Q: The target is prephenate dehydrogenase from Gammaproteobacteria.

Its sequence is: MSENLINQRIEDALKAIVPFALQADEILEGLSQENKAKFKAIFPEDSLFKASGNRFLPYMEEIDIDFKALPEPQDPAYETLLTSLVKKMEAVQLILQAFHQLRDYDDEEENPNRPLNS

The starting antibody Fv is: VH: QVQLQQSGPRLVRPSQTLSLTCAISGDSRSSRSARWSWIRQSPSRGLEWLGRTGYRSSWNNDYAVSVKSRITVNPDTSRNQFTLQLNSVTPEDTALYYCARRRIGPTEYGYYFDYWGQGTLVTVSS VL: QSALTQPASVSGSPGQSITISCTGTSSDILSLYVVSWYQQHPDKAPKVLLYEVFKRPSGVSSRFSGSKSGNTASLTISGLQAEDQADYHCSSAASVPTWVFGGGTKLTVL

In silico complex, binder last:
């Protein structure tokens, strides 16, 4: 697969993920201390990320830094670094899924209809 | 369909509190699926987001660092409106103030302000 | 003031394509994944043209398109028309739940 196609796929995936991550952090920032503790468990403490904590942005920043630091495809480290990057992207998507499952549970009384339907 | 109508005094003296109200009409159920912001515009600073209120288990607020010590944004659900209070104003706070809605949603209602009030020019002077 | 940098002005003739840039800082590298663009005519509130880099709300002409490369987002207006003369603002979420706007770009249609 050519470098341009791989890079475009990664950037397209980040364009899809980053809005969800920012939204999730906005929601997390507004939670009470009791609810923040509930969501802390979805964030890994021992993982392939250098980042740790209870917010999505540090994980997304690490992914974007790794993406921009990918070497040329001919570099011996390229396959290893690309594989690590893709695993990080998959891991953060799973964390976002877990967040939204917990959020939907917490949001039942305030879950809106779509504006066009309501 | 949603409309934002602003009201409030247009002249405020230095050191006083600037108070503006934004009334929401159209669809009251969407008020909990959105974030309600105040944004101001001046020739020197352009558009500047000041802060917001939004519902998440309870009403929550977030403010720009530059005004955080002086600002309060309050919802008034009984009147379907929200307010801006900016304390201890100076002439630097002279601006055209807008209220605006941002929808919460990952796929259909992205990160943008889809409805804006008509604007209120507030002058801070003696 | 702003973490997003826009040119102060651009100009073009009817029928041409023009591009307005919006450049973020290296410390806000994620912000350009969620950039939005607003058109503002004199004495009017801003109106959204694009969100999430390239997405158009219903009712916005396909003459308005958006892209991103690295730390720069771009708004392109094709088939320039007289009514396109306005101020254009880019905006994005910051790393904390705050919002920033670019300084704005005045488009003159010659």
């Amino acid at each position: 697969m050519s470098e341009n196609l791989i890079n475009q796929r990664i950037e397209d995936a980040l364009k899809a993920i980053v809005p969800f991550a920012l939204q999730a952090d906005e929601i997390l920032e507004g939670l009470s201390q009791e609810n923040k503790a509930k969501f802390k468990a979805i964030f890994p403490e021992d993982s392939l990320f250098k980042a740790s904590g209870n917010r999505f942005l540090p994980y997304m920043e690490e992914i974007d830094i790794d993406f921009k630091a990918l070497p040329e495809p001919q570099d011996p480290a390229y396959e290893t670094l690309l594989t690590s990057l893709v695993k990080k992207m998959e891991a953060v998507q799973l964390i976002l899924q877990a967040f939204h499952q917990l959020r939907d549970y917490d949001d039942e009384e305030e879950n809106p209809n779509r504006p066009l339907n309501s | 369909q949603v409309q934002l109508q602003q009201s409030g005094p247009r002249l405020v003296r230095p050191s006083q509190t600037l108070s503006l109200t934004c009334a929401i009409s159209g669809d009251s159920r969407s008020s909990r699926s959105a974030r309600w912001s105040w944004i101001r515009q001046s020739p020197s600073r352009g558009l500047e987001w000041l802060g917001r209120t939004g519902y998440r288990s309870s009403w929550n607020n977030d403010y720009a660092v530059s005004v955080k010590s002086r600002i309060t944004v309050n919802p008034d659900t009984s009147r379907n409106q929200f307010t801006l209070q900016l304390n201890s104003v100076t002439p630097e706070d002279t601006a055209l103030y807008y209220c605006a809605r941002r929808r919460i949603g990952p796929t259909e209602y992205g990160y943008y302000f889809d409805y804006w009030g008509q604007g209120t020019l507030v002058t801070v002077s003696s | 003031q702003s973490a997003l940098t826009q040119p102060a002005s651009v100009s073009g003739s009817p029928g041409q394509s023009i591009t307005i840039s919006c450049t973020g800082t290296s410390s806000d590298i994620l912000s350009l994944y969620v950039v939005s663009w607003y058109q503002q005519h004199p004495d009017k509130a801003p109106k959204v043209l694009l969100y999430e880099v390239f997405k158009r709300p219903s009712g916005v002409s396909s003459r308005f398109s958006g892209s991103k490369s690295g730390n720069t987002a771009s708004l392109t207006i094709s088939g320039l028309q007289a009514e396109d003369q306005a101020d254009y603002h880019c905006s994005s979420a910051a790393s904390v739940p705050t919002w920033v706007f670019g300084g704005g770009t005045k488009l003159t249609v010659l």

A: All structures and binding outcomes here come from computed models of the complex, not from measurements.

Q: With each chain numbered sequentially, the first step is heavy Arg103 to Lys, in CDR-H3. What happens?

A: It underperforms in silico. Heavy Arg103 has no lasting contact with the target, yet with lysine the antibody cannot be placed reliably. The positive charge is preserved, and the contacts do not explain the loss. The starting design remains the parent, the one on which the next replacement is made.

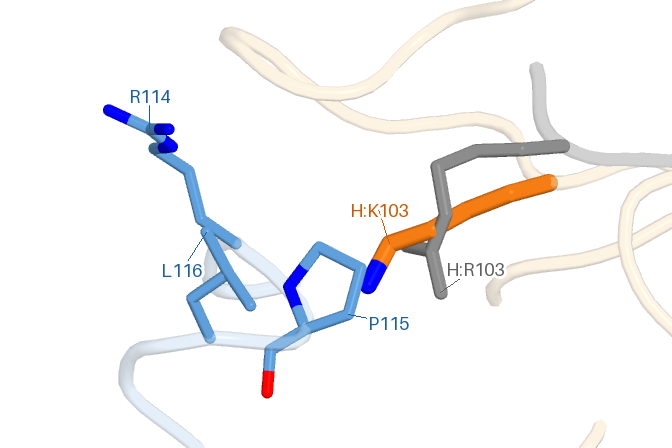
Heavy Arg103 to Lys is overlaid on the parent's pose, with the old side chain gray, the new one orange, and target Arg114, Pro115 and Leu116 blue. Throughout, dashed lines are the polar contacts of just the one model drawn; the text follows the consensus of the predictions, so the two can differ.

Q: What about light Tyr33 to Leu, in CDR-L1?

A: That is expected to reduce affinity, so the tyrosine stays. It lies against target Leu14, Lys15, Val18 and Asp64, all in helices, and hydrogen-bonds to that aspartate. The leucine variant has no dependable pose. Leucine is hydrophobic but lacks both the broad ring and the hydroxyl, which probably suit this partly polar patch.

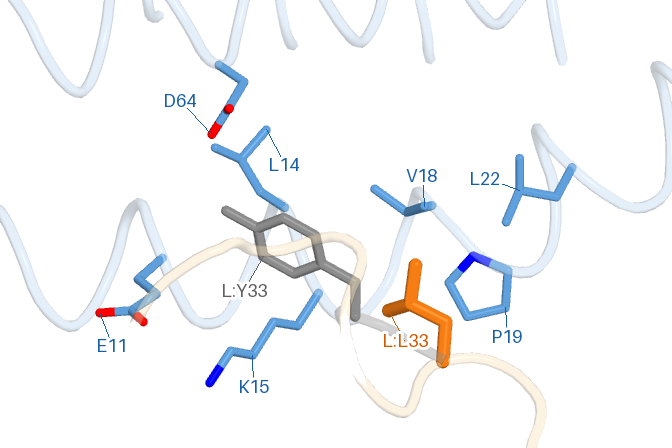
Light Tyr33 to Leu is shown with target Glu11, Leu14, Lys15, Val18 and Asp64.

Q: And heavy Tyr111 to Arg, in CDR-H3?

A: The replacement is predicted to be harmful and is dropped. The tyrosine rests on target Pro19, Leu22 and Gln23, with hydrogen bonds to the backbone of target Pro19 and Gln23. With arginine, the modelled complex becomes uncertain. A flexible, charged side chain may be a poor substitute for a ring on this uncharged stretch of helix.

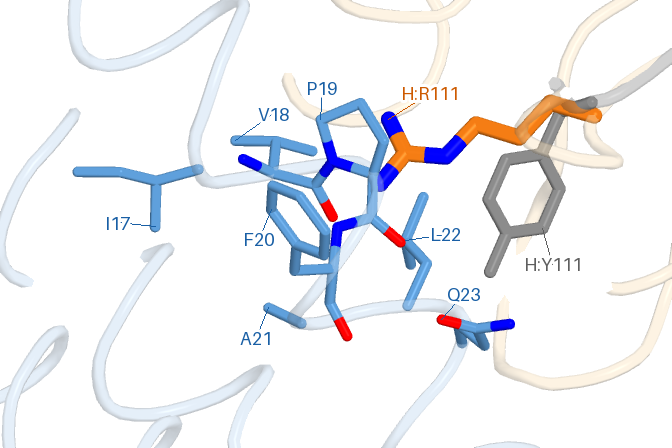
Heavy Tyr111 to Arg is laid onto the parent's pose beside target Pro19, Leu22 and Gln23.

Q: The next step combines heavy Arg103 to Glu with light Tyr33 to Leu. How does the pair fare?

A: It underperforms the parent in silico, and neither replacement is kept. No reliable pose emerges. Glutamate reverses the charge at a position without steady target contact, while leucine again removes the ring and its hydrogen bond to target Asp64. Since the leucine is unfavorable alone, the glutamate's own effect cannot be separated out.

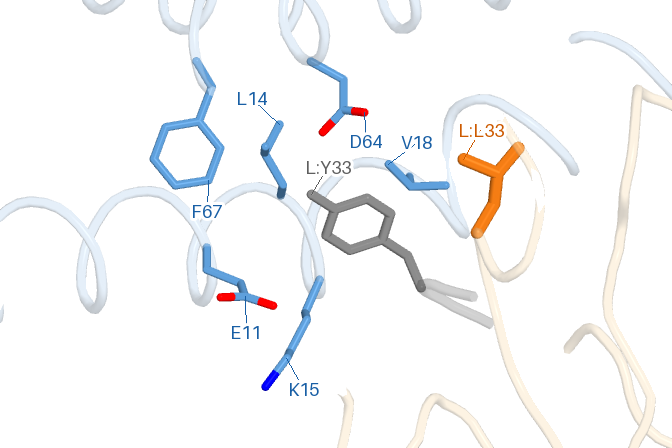
Light Tyr33 to Leu is overlaid on the parent's pose near target Leu14, Lys15, Val18, Asp64 and Phe67.

Q: What does heavy Pro106 to Val do in CDR-H3?

A: Affinity is expected to fall, so the parent stands. The proline makes no consistent contact with the target, but the valine variant cannot be positioned with confidence. Proline restricts the backbone and may help shape the loop, though the contacts offer no explanation.

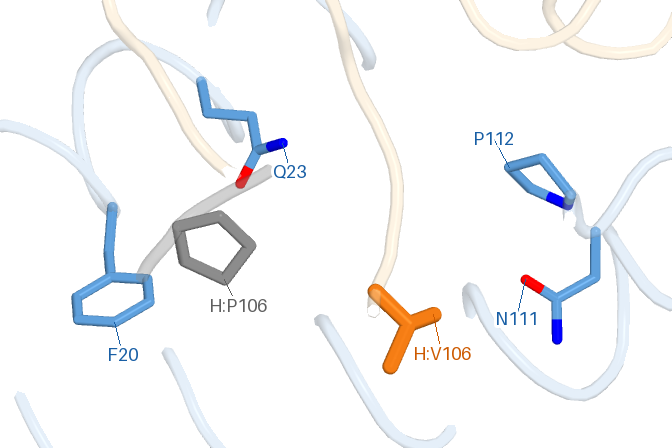
Heavy Pro106 to Val is laid onto the parent's pose near target Phe20, Gln23, Asn111 and Pro112.

Q: In the same loop, what about heavy Arg102 to Ser?

A: This is predicted to be harmful, and the arginine is retained. It forms a salt bridge with target Glu26, as do heavy Arg35 and Arg52. Serine is too short to stand in for it and carries no charge, and the variant's pose is uncertain. The other arginines apparently cannot make up for this one.

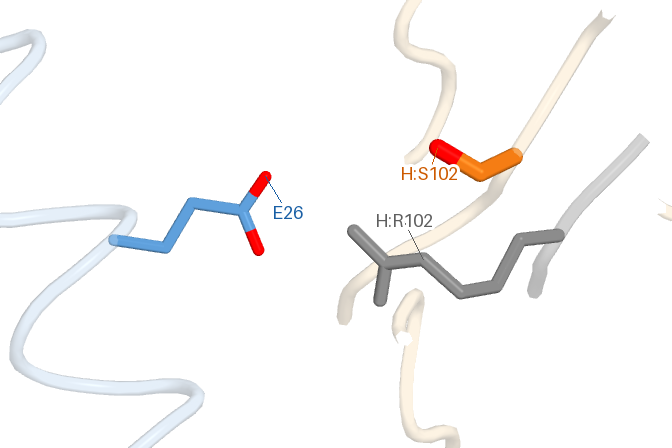
Heavy Arg102 to Ser is shown with target Glu26.

Q: How does heavy Glu108 to Tyr, also in CDR-H3, compare?

A: It underperforms in silico and is set aside. The glutamate has no stable target contact in the parent, and the tyrosine variant yields no trustworthy placement. The contacts leave the cause open.

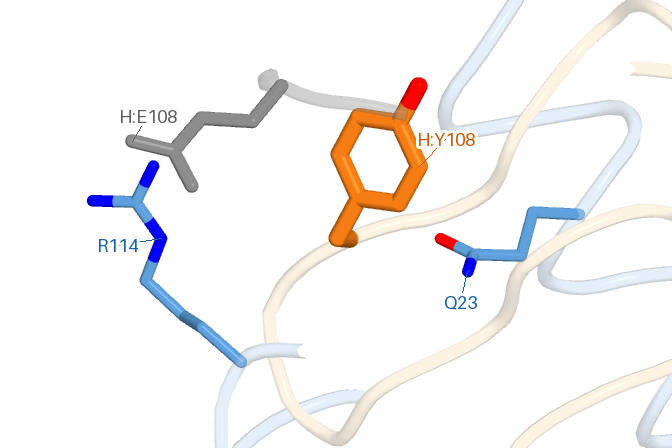
Heavy Glu108 to Tyr is overlaid on the parent's pose near target Gln23 and Arg114.

Q: And at its neighbor, heavy Tyr109 to Pro?

A: This is expected to enhance affinity greatly, and the variant becomes the parent. The tyrosine has no steady hold on the target, whereas proline sits against target Pro19 and Phe20. The pose also shifts: the backbone of heavy Gly105 gains a hydrogen bond to target Gln23, heavy Pro106 meets target Tyr105, and heavy Tyr111 no longer packs against target Pro19. Proline's compact, nonpolar ring probably suits this hydrophobic spot, and its rigidity may help the loop settle along the helix.

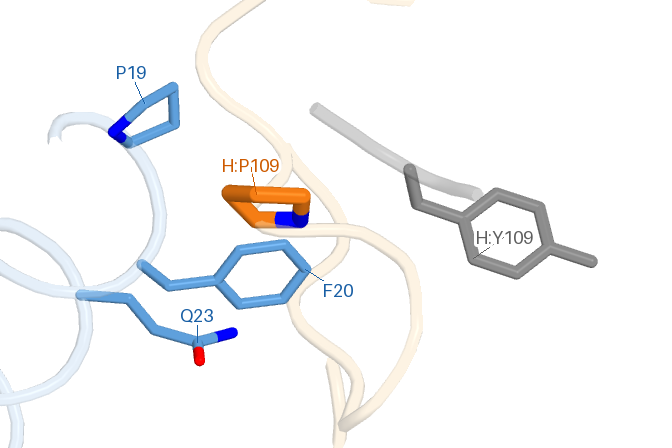
Heavy Tyr109 to Pro is shown with target Pro19, Phe20 and Gln23, with the earlier binder laid onto the variant's pose.

Q: From that parent, what does heavy Pro109 to Gln give?

A: It is predicted to be very harmful, so proline stays. The ring that meets target Pro19 and Phe20 is gone, and the pose is no longer well defined. Both a large aromatic and a flexible polar residue trail proline here, which suggests that compact shape or backbone restraint is what matters.

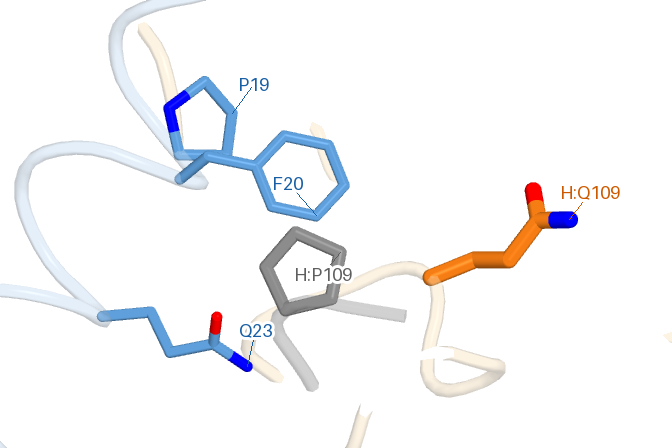
Heavy Pro109 to Gln is overlaid on the parent's pose beside target Pro19, Phe20 and Gln23.

Q: What about light Val34 to Tyr, in CDR-L1?

A: It underperforms in silico by a wide margin and is not carried forward. Valine fits against target Pro19 and Leu22, while the tyrosine variant has no dependable placement. The likely reason is crowding, with a large ring put where a small hydrophobic side chain already reaches the helix.

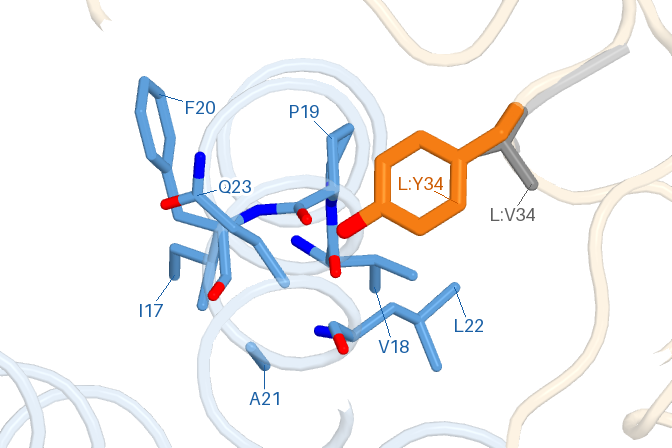
Light Val34 to Tyr is laid onto the parent's pose near target Val18, Pro19 and Leu22.

Q: The next step is heavy Arg29 to Tyr, in CDR-H1. What is the result?

A: It is predicted to be harmless but no real help, so the parent is unchanged. The arginine only grazes target Glu108 and Leu116, and tyrosine finds no lasting contact. Elsewhere, heavy Arg56 gains a salt bridge to target Asp107, heavy Asn60 hydrogen-bonds to the backbone of target Gly30, and heavy Ile104 meets target Ile27, while heavy Pro106 leaves target Tyr105. These shifts bring no clear net benefit, and the replaced position seems peripheral.

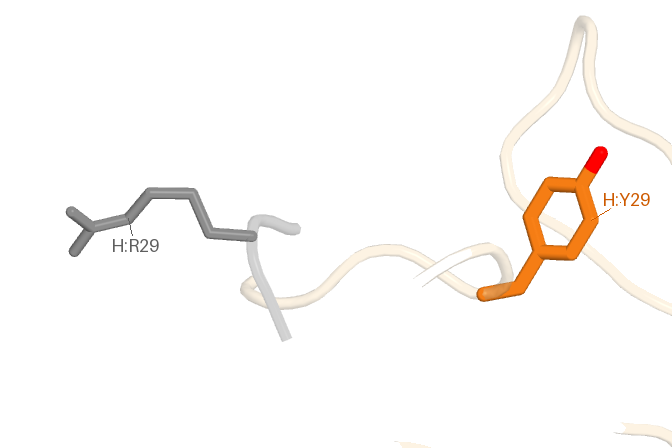
Heavy Arg29 to Tyr is shown with the earlier binder laid onto the variant's pose and no target residue near enough to draw.

Q: And heavy Arg56 to Tyr, in CDR-H2?

A: This variant outperforms the parent in silico and takes its place. The arginine touches target Ile27 and forms a salt bridge with target Glu109, but it also lies near the like charge of target Arg103. Tyrosine packs against target Ile27, Leu31, Arg103 and Asp104, and hydrogen-bonds to that aspartate's backbone. Heavy Arg32 also gains a salt bridge to target Asp106, and heavy Ile104 meets target Ile27. Broader packing and relief from repulsion plausibly outweigh the lost salt bridge.

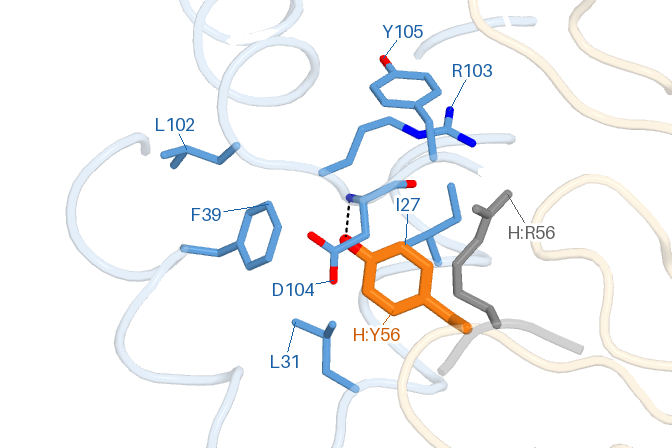
Heavy Arg56 to Tyr is shown with target Ile27, Leu31, Arg103 and Asp104.

Q: What does heavy Ser33 to Arg do in CDR-H1?

A: Predicted affinity stays about the same, and serine is kept. The serine just brushes target Asp106. The longer arginine reaches target Glu109, but the salt bridge between heavy Arg32 and target Asp106 disappears, so gain and loss may cancel.

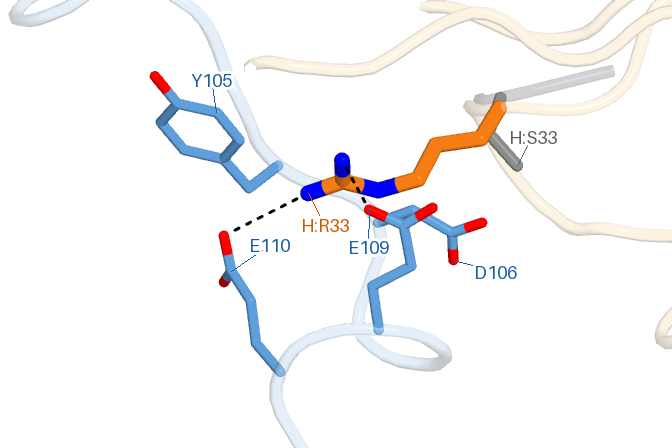
Heavy Ser33 to Arg is shown with target Tyr105, Asp106, Glu109 and Glu110.

Q: How about light Ile29 to Tyr, in CDR-L1?

A: It roughly matches the parent in silico and is not adopted. Isoleucine rests on target Glu61, whereas tyrosine only skims target Glu61, Asp64, Ile65 and Lys68. Light Tyr33 switches its hydrogen bond from target Asp64 to Glu11, light Leu30 loses target Leu57, and heavy Arg32 loses its salt bridge to target Asp106. The extra bulk seems to rearrange contacts without tightening the fit.

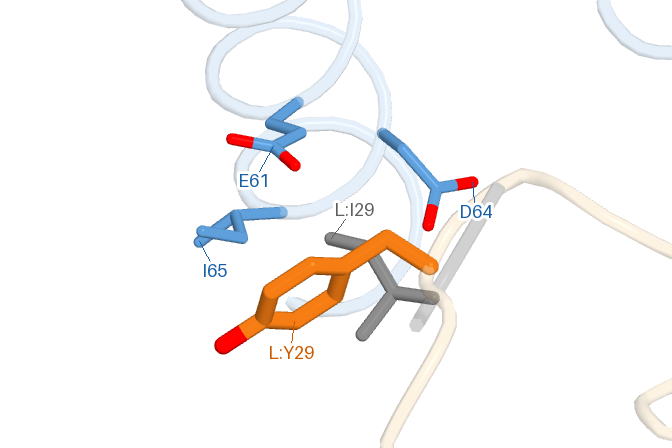
Light Ile29 to Tyr is shown with target Glu61, Asp64 and Ile65.

Q: The next step pairs light Ser31 to Tyr, in CDR-L1, with light Pro97 to Thr, in CDR-L3. What happens?

A: Together they are predicted to be helpful, and both are kept. Neither old residue has a steady target contact in the parent. Light Tyr31 now lies on target Leu22, and light Thr97 against target Glu26 and Glu29. Light Tyr33 gains a hydrogen bond to target Glu11. In exchange, target Glu26 loses its salt bridge with heavy Arg35 and its packing with heavy Arg52, and heavy Tyr56 loses its hydrogen bond to the backbone of target Asp104. A ring on leucine and a small polar group beside glutamates both make chemical sense, but neither replacement can be credited alone.

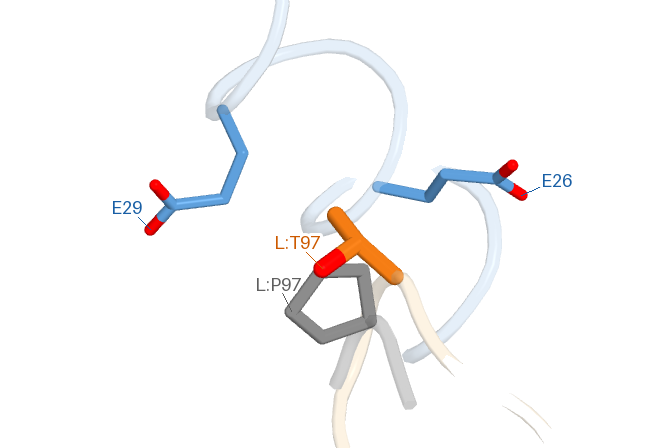
Light Pro97 to Thr is shown with target Glu26 and Glu29.

Q: Which design ranks highest overall?

A: The one carrying heavy Tyr109 to Pro, heavy Arg56 to Tyr, light Ser31 to Tyr and light Pro97 to Thr. It far outperforms the starting design in silico, and its interface is predicted with confidence.

Its sequence is: VH: QVQLQQSGPRLVRPSQTLSLTCAISGDSRSSRSARWSWIRQSPSRGLEWLGRTGYYSSWNNDYAVSVKSRITVNPDTSRNQFTLQLNSVTPEDTALYYCARRRIGPTEPGYYFDYWGQGTLVTVSS VL: QSALTQPASVSGSPGQSITISCTGTSSDILYLYVVSWYQQHPDKAPKVLLYEVFKRPSGVSSRFSGSKSGNTASLTISGLQAEDQADYHCSSAASVTTWVFGGGTKLTVL

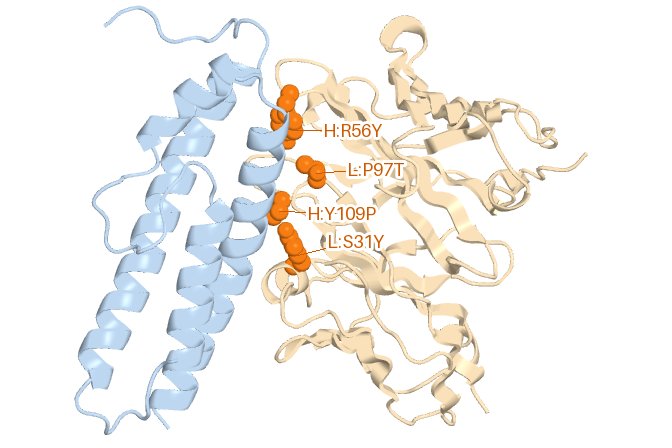
The whole final complex is shown with the target pale blue, the binder pale orange, and the side chains that differ from the start as orange spheres.

Q: What does this target want from a binder?

A: The predictions favor close packing along the helical surface from target Glu11 to Gly30. Around target Pro19, Phe20 and Leu22, they prefer compact nonpolar residues at heavy Pro109 and light Val34. They favor tyrosines where a ring can lie on a mixed surface: light Tyr33 across target Glu11, Leu14, Lys15 and Val18, heavy Tyr111 on target Leu22 and Gln23, and heavy Tyr56 against target Ile27 and Arg103.

Among polar contacts, the best model has heavy Arg52 and Arg102 forming salt bridges with target Glu26, and the backbones of heavy Gly105, Glu108 and Pro109 hydrogen-bonding to target Gln23. Light Tyr31 and Thr97 are favored as a pair.

The predictions argue against bulk at light position 34, positive charge beside target Arg103, and giving up light Tyr33 or heavy Arg102, Pro109 or Tyr111. They also favor leaving heavy Arg103, Pro106 and Glu108 alone, since CDR-H3 appears sensitive even where a residue shows no steady contact with the target.